Biochemist: The target is a plasmid stabilization protein from Verrucomicrobiota: MSVEVFPAARERLIAIWQYTAETWGDEQADQYVGDLVAHARVLASRKPFWRPVKEHGFHGVFCSRFRHHHLFFREFPDGGIGVLSILHESMELPHRLKEDMGAE

The starting design is a 73-residue minibinder: DSEEEAMAAIFVLKASRQAKKFGASPGDKKYKDKELEFLAQLNKLLKKVPPNSPLAKKIRELIKAYKELVAAN

Folding the sequences together gives this model.
């Protein structure tokens, strides 16, 4: 099973690495981002723990938490997942997720 | 828009941060093995990205900077 990282989620992942590196150093950033990606890779086998995003406009979008971030994703027909966004727990979920799912 | 593209962009950021660190201690021979390692990975990465992309341009700039760092050691 594959994990597709959509363009907005890629930008979020890069920003997470940079912030973590600036705050705690490159080794901590590598570890955190590596663990975040590992979490994404196992999401397809953890379907009972998926949480639907219930707000309007997010049909078929699920959420899963890793430490201080929420991963937002959809399931592909073949059982793989596409990561739409990765948002810090302090962010405004509906606004930021809509931005990442749409063209900006 | 794959995981591989995200990891490539992250490596470029890491190489840029490390070049600043290495440049603050020019000629420090203890960094030479790390400088060579980054240079090798940047050359590999350049072959995998579209040659006229913004990422390719940044990689070429970093290759030049790392060659200068290696030459100083």
């Amino acid at each position: 099973m594959s994990v597709e990282v959509f363009p907005a989620a890629r930008e979020r992942l890069i920003a997470i690495w940079q912030y973590t590196a600036e705050t705690w150093g490159d080794e901590q950033a590598d570890q955190y981002v590596g663990d975040l990606v590992a979490h994404a890779r196992v999401l397809a086998s953890r379907k009972p723990f998926w949480r639907p995003v219930k707000e309007h406009g997010f049909h078929g979008v699920f959420c899963s938490r890793f430490r201080h971030h929420h991963l937002f994703f959809r399931e592909f027909p073949d059982g793989g997942i596409g990561v739409l966004s990765i948002l810090h727990e302090s962010m405004e979920l509906p606004h930021r997720l809509k931005e990442d799912m749409g063209a900006e | 828009d794959s995981e591989e593209e995200a990891m490539a962009a992250i490596f470029v950021l890491k190489a840029s941060r490390q070049a600043k660190k290495f440049g603050a201690s020019p000629g420090d021979k203890k960094y030479k093995d790390k400088e060579l390692e980054f240079l090798a990975q940047l050359n590999k990465l350049l072959k995998k990205v579209p040659p006229n992309s913004p990422l390719a341009k940044k990689i070429r700039e970093l290759i030049k900077a790392y060659k200068e760092l290696v030459a100083a050691n």

What does the site look like?

Structural biologist: It is mostly helical, bordered by a strand. The target offers nonpolar side chains, including V3, V5, L13, I14, W17 and V37, among the charged R10, D26, D30 and R41. The binder lays its first helix against this surface. Every structure and binding effect we discuss is a computational prediction, not a measurement.

Biochemist: What does the binder swap E3I do?

Structural biologist: Binder E3, near the start of the first helix, rests on target V37 and forms a salt bridge with R41. The swap is expected to enhance affinity greatly, and this mutant becomes the parent sequence. Isoleucine still touches target V37 and R41 and also reaches V3 and V5. Covering that cluster of valines is probably worth more than the salt bridge.

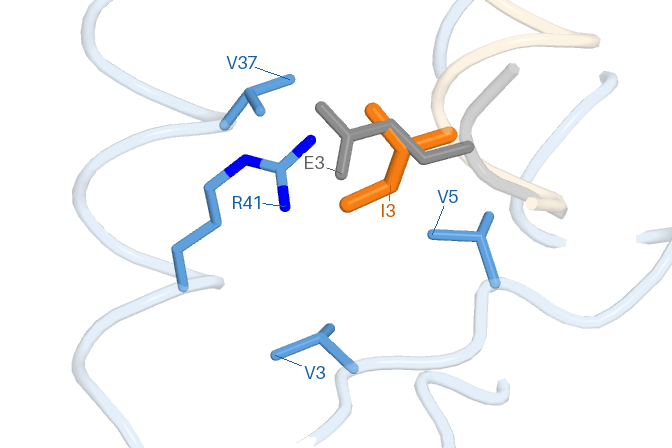
E3I beside target V3, V5, V37 and R41, with the old side chain gray, the new one orange and target residues blue. Here and below, any dashes link polar atoms that lie close in one sampled model; a bond that most other predictions lack is treated as absent in the text.

Biochemist: What about E5I, L13I and R17H, along the same helix?

Structural biologist: Binder E5 pairs with target R10, and binder L13 lies on target W17. Binder R17 touches target W17 and A21, hydrogen-bonds to the A21 backbone and pairs with D26. The mutant is predicted to impair binding and is dropped. The new I13 shifts to target I14 and Q18, while I5 only grazes target R10, and H17 target W17. Losing the salt bridges is a plausible cause.

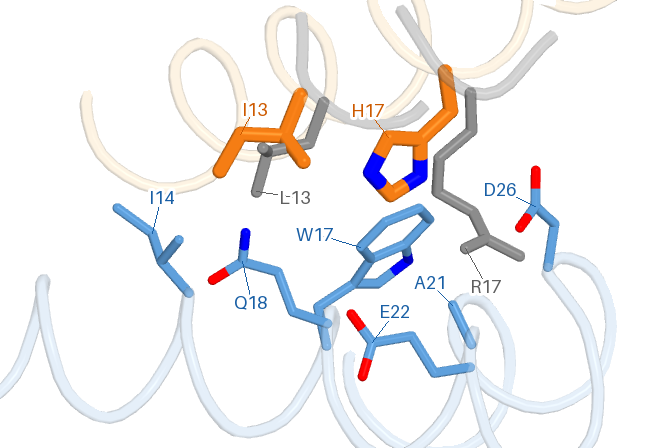
L13I and R17H with target I14, W17, Q18, A21 and D26.

Biochemist: And A6L, M7F and I59A?

Structural biologist: Binder A6 touches target R10, and M7 touches target V33; binder I59, in the third helix, has no lasting contact. The combination is predicted to be beneficial and becomes the parent sequence. L6 reaches target L13 as well as R10, and F7 settles on target V37. Meanwhile, binder I3 loses target V5 and R41, and binder I10 loses target I14. The larger nonpolar side chains may fill the interface better, though no single swap can take the credit.

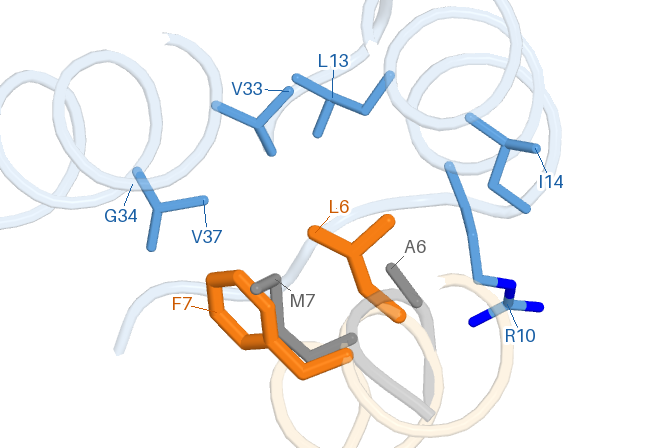
A6L and M7F with target R10, L13, V33 and V37.

Biochemist: How do I10L, E37S and P50D fare?

Structural biologist: Binder I10 sits against target W17, while E37 in the binder's second helix and P50 in a loop lie off the interface. The mutant is predicted to be neutral, so the parent sequence stays. Leucine touches target I14 and W17, but binder R17 loses its hydrogen bond to target A21. Position 10 seems to tolerate a similarly sized hydrophobic residue.

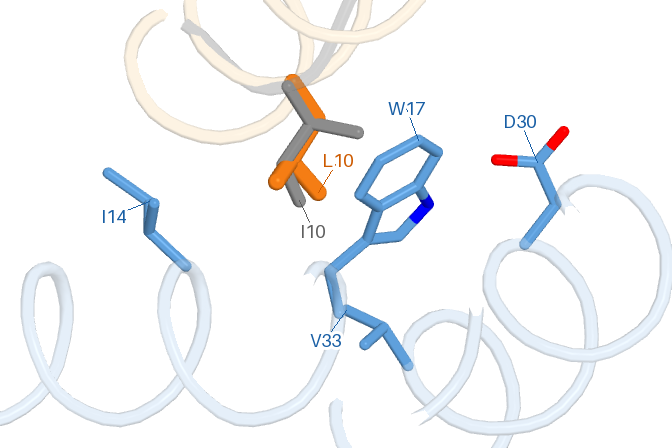
I10L with target I14, W17, D30 and V33.

Biochemist: What about A8I, L36K and N43K?

Structural biologist: None of these residues, in the binder's first two helices, steadily contacts the target. The predicted effect is neutral, and the swaps are not kept. The replacements gain no contacts, which probably explains it.

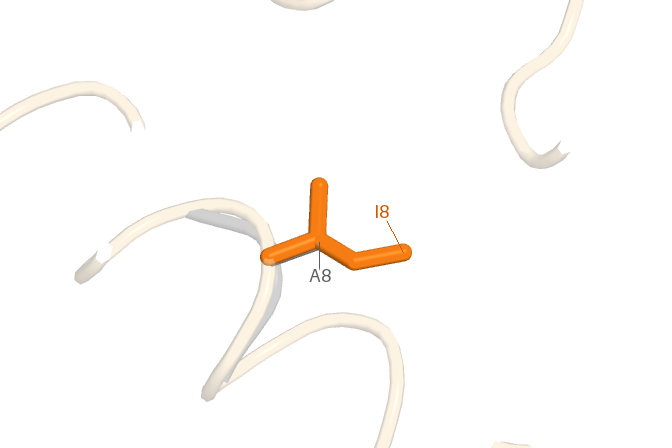
A8I in the binder, with no target residue close enough to draw.

Biochemist: Suppose we combine E5P, L13I and K14S.

Structural biologist: Binder E5 pairs with target R10, and binder L13 touches target W17 and Q18. Binder K14 lies along target W17 and forms a salt bridge with D30. This mutant is predicted to destabilize the complex severely and is discarded. It cannot be placed reliably on the target, so its contacts are unknown. Proline may disturb the helix, and serine cannot supply lysine's reach or charge.

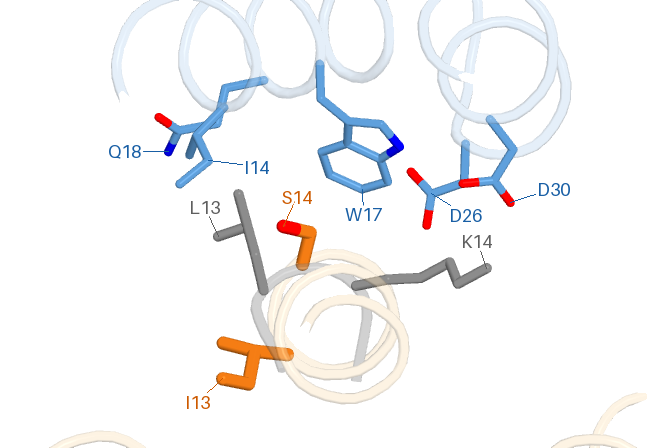
K14S and L13I laid onto the parent sequence's pose, with target I14, W17, Q18, D26 and D30.

Biochemist: What happens with S2M, E5Q and F7T?

Structural biologist: Binder S2 touches target V5 and hydrogen-bonds to its backbone, E5 pairs with target R10, and F7 covers target V37. The set is strongly disfavored by the calculation. Methionine touches target V3 and V5 without that hydrogen bond, and glutamine hydrogen-bonds to target R10 in place of the salt bridge. Threonine makes no steady contact, and binder I3 loses target V3. Weaker polar links and less nonpolar coverage could both contribute.

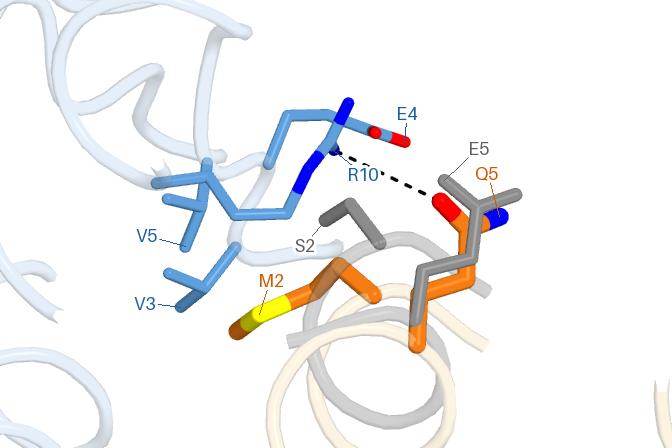
S2M and E5Q with target V3, E4, V5 and R10.

Biochemist: And E5Q with I10S and Q18N?

Structural biologist: In the parent sequence, E5 meets target R10, I10 meets target W17, and binder Q18 hydrogen-bonds to target D26. These swaps are expected to reduce affinity sharply. No dependable bound arrangement emerges. A small polar serine probably suits the tryptophan poorly, and asparagine may be too short to reach the aspartate.

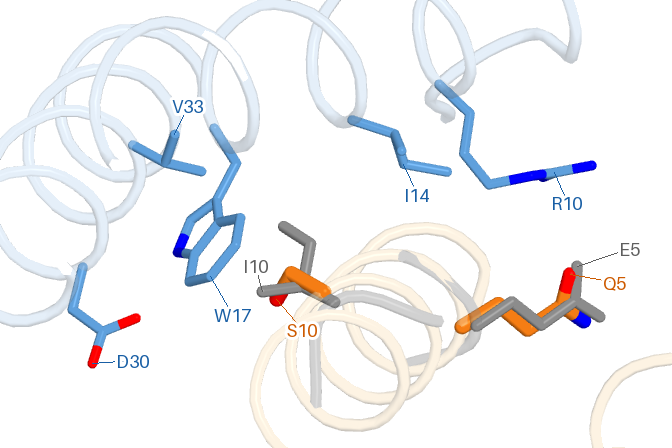
I10S and E5Q with target R10, I14, W17, D30 and V33.

Biochemist: How about S2L, E5Y and R17N?

Structural biologist: All three binder residues make polar links: S2 to the backbone of target V5, E5 to target R10, and R17 to target D26 and the A21 backbone. The mutant is predicted to be highly deleterious. Its position on the target is uncertain, but removing links at both ends of the contact surface may be responsible.

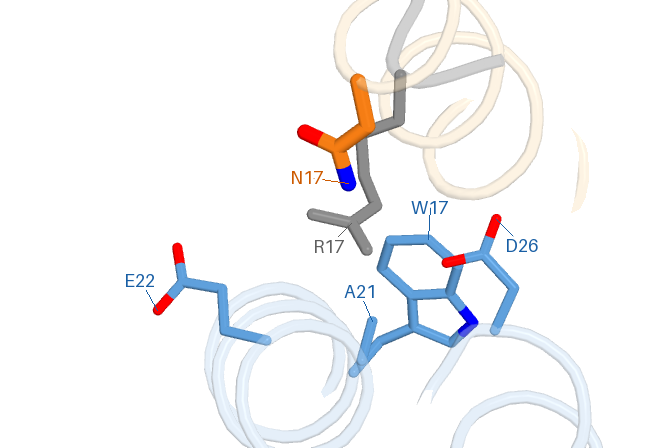
R17N with target W17, A21, E22 and D26.

Biochemist: What do F7Y, I10V and L13Q do?

Structural biologist: Binder F7 rests on target V37, I10 on target W17, and binder L13 on target W17 and Q18. Together the swaps are predicted to impair binding. Tyrosine only brushes target G34 and V37, valine keeps W17, and glutamine touches I14 and W17. Binder I3 also loses target V3. A more polar, less snug face is the likely problem.

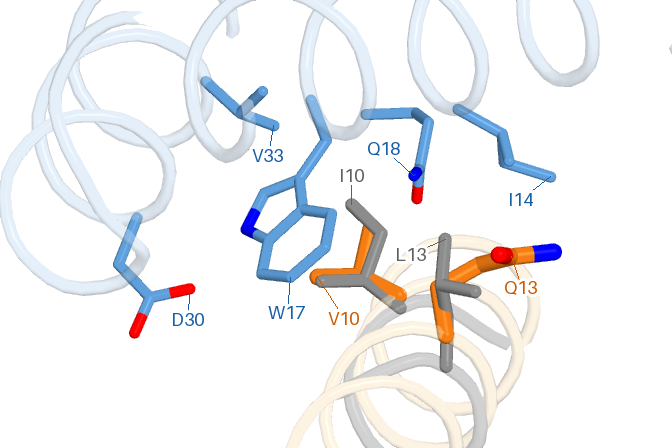
L13Q and I10V with target I14, W17, Q18, D30 and V33.

Biochemist: And S2I, F7L and L13Q?

Structural biologist: Binder S2 holds the backbone of target V5, while binder F7 and L13 make the contacts just described. The calculation strongly disfavors this mutant and gives it no trustworthy placement. Isoleucine lacks serine's hydrogen-bonding hydroxyl, and the other swaps reduce nonpolar bulk; any of these could matter.

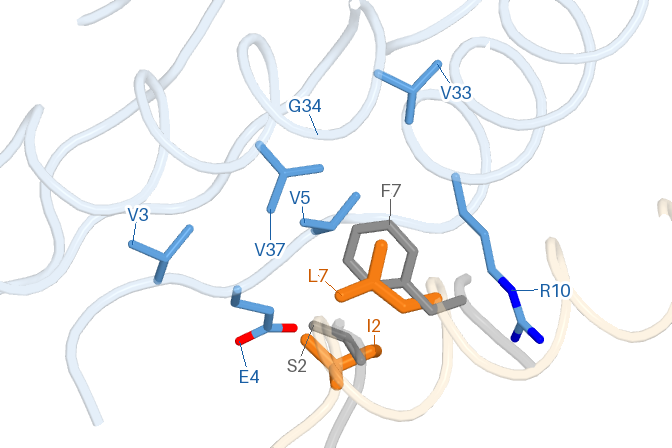
S2I and F7L with target V3, V5, R10, V33 and V37.

Biochemist: What about I10V, L13E and K14M?

Structural biologist: These binder residues all touch target W17, and K14 also pairs with target D30. The mutant is predicted to destabilize the complex greatly, so the parent sequence again stands. The new contacts cannot be assigned with confidence. Removing a positive charge and adding a negative one probably suits the region around target D26 and D30 poorly.

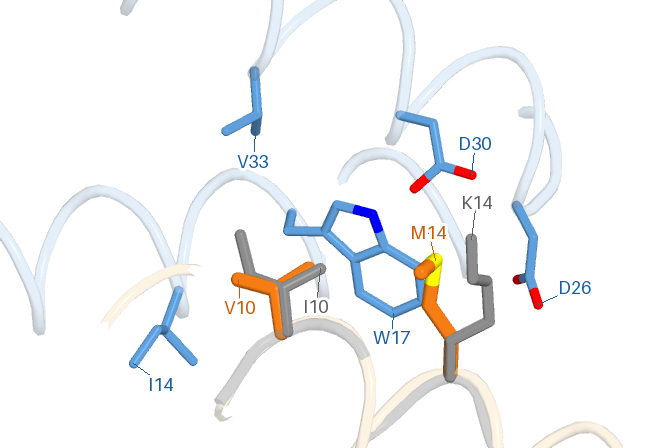
K14M and I10V laid onto the parent sequence's pose, with target I14, W17, D26, D30 and V33.

Biochemist: How do K32A, E35K and K57Q fare?

Structural biologist: K32 and E35 are in the binder's second helix and K57 in its third, all without steady target contact. The mutant is predicted to improve binding and becomes the parent sequence. The new residues also stay off the interface, so the contacts do not explain the gain.

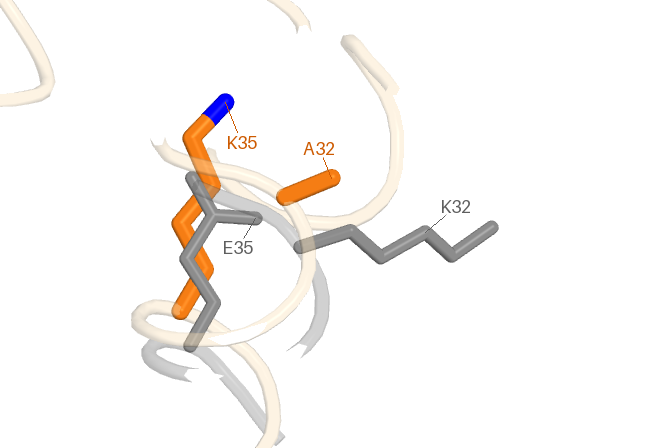
K32A and E35K in the binder, with no target residue close enough to draw.

Biochemist: What does V49I do alone?

Structural biologist: V49 sits in a binder loop and does not engage the target. The swap is predicted to be neutral and is left out. Isoleucine makes no lasting contact either, as one might expect of a conservative change outside the site.

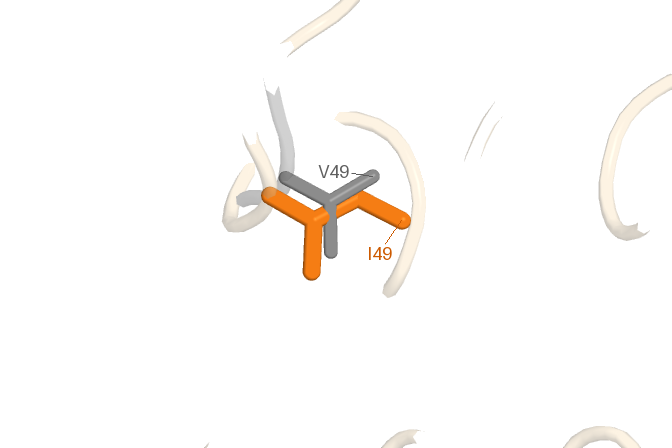
V49I in the binder, with no target residue in drawing range.

Biochemist: And R17V alone?

Structural biologist: Binder R17 lies against target W17 and A21, bonds to the A21 backbone and pairs with D26. Replacing it is expected to reduce affinity greatly. Valine keeps none of these contacts, although binder I3 regains target R41. This single swap isolates the arginine's importance, which probably comes from combining length with a charged, hydrogen-bonding tip. The histidine and asparagine mutants fit that reading.

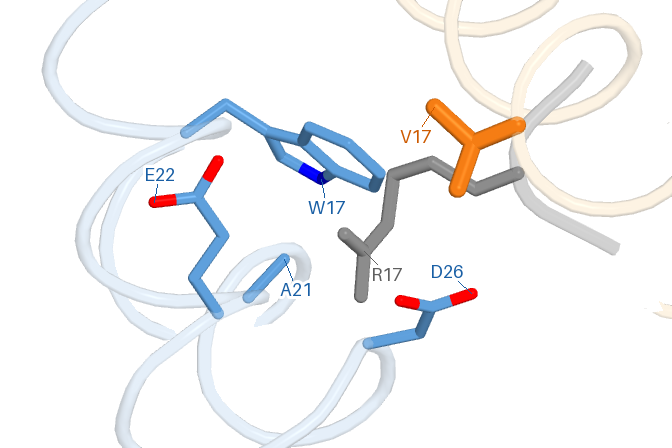
R17V with target W17, A21, E22 and D26.

Biochemist: What about L6V, F7A and K14Q?

Structural biologist: Binder L6 touches target R10 and L13, and F7 touches target V37. Binder K14 contacts target W17 and D26 and pairs with D30. The set is predicted to be strongly deleterious. Valine touches target V5 and R10, alanine skims V37 and R41, and glutamine keeps W17 but trades the D30 salt bridge for a hydrogen bond.

Elsewhere, binder D1 and I3 gain backbone hydrogen bonds to target V5 and V3 respectively, and D1 pairs with target R10. Binder S2 leaves target V5, and R17 loses its bond to target A21. The new links apparently cannot make up for the lost bulk and charge.

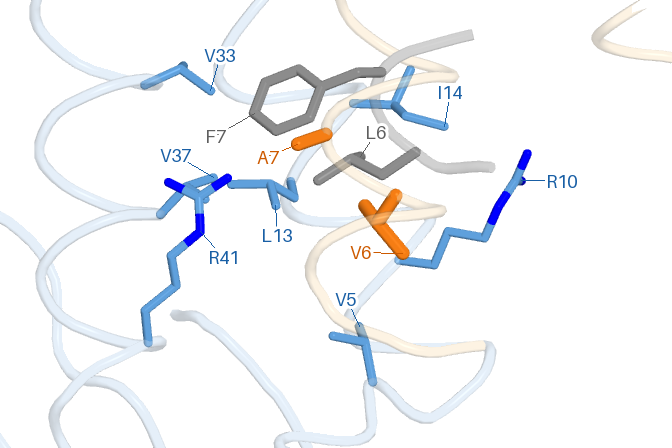
L6V and F7A with target V5, R10, L13, V37 and R41.

Biochemist: What happens with A9G?

Structural biologist: Binder A9 lightly touches target I14. The swap is predicted to impair binding and is not kept. Glycine loses that touch, while binder E5 gains packing against target R10. Glycine's flexibility may also make the binding helix less stable.

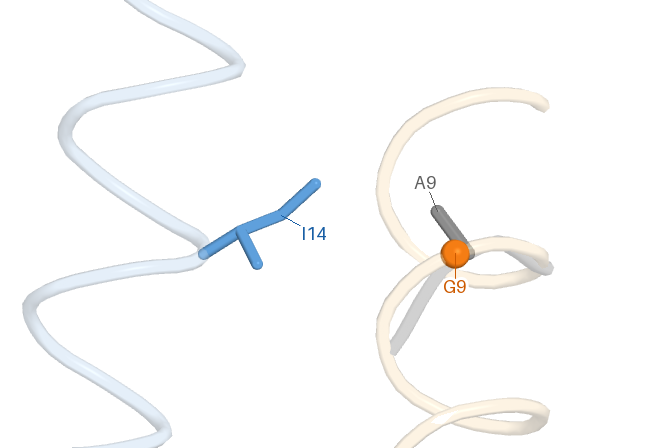
A9G with target I14.

Biochemist: And A8Q, G23A and K64A?

Structural biologist: A8 and G23 in the binder's first helix and K64 in its third have no persistent target contacts. The calculation treats the mutant as neutral, and the parent sequence stays. The replacements do not engage the target either, which is probably why little changes.

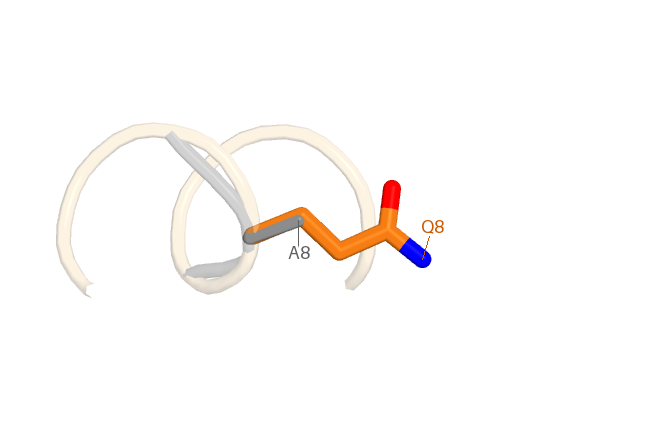
A8Q in the binder, with no target residue near enough to show.

Biochemist: Which design comes out best overall?

Structural biologist: The one carrying E3I, A6L, M7F, K32A, E35K, K57Q and I59A. Together these are expected to enhance affinity greatly over the start, and the interface is predicted with confidence. Its sequence is: DSIEELFAAIFVLKASRQAKKFGASPGDKKYADKKLEFLAQLNKLLKKVPPNSPLAQKARELIKAYKELVAAN

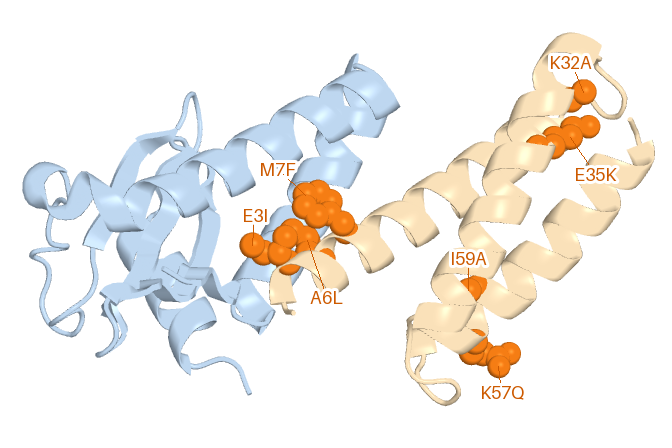
The whole final complex, with the target pale blue, the binder pale orange and side chains that differ from the start as orange spheres.

Biochemist: So what does this target want from a binder?

Structural biologist: The predictions favor one helix that is nonpolar near its start and positively charged farther along. Isoleucine at binder position 3 covers target V3 and V37, with bulky L6 and F7 beside it against target R10, L13 and V37. Aliphatic residues at binder positions 10 and 13 meet target W17. The long, basic K14 and R17 lie against that same ring and pair with target D30 and D26 respectively. Binder S2 and Q18 add hydrogen bonds to the target's V5 backbone and D26.

The calculation disfavors glutamate at binder position 3, glycine at 9 and a short, uncharged residue like valine at 17, each shown by a single swap. It also disfavors mutants that remove the charge of binder E5 or K14, or make the nonpolar face smaller or more polar, though that evidence comes from combined swaps. Most changes away from the interface are predicted to be neutral, but they can be beneficial.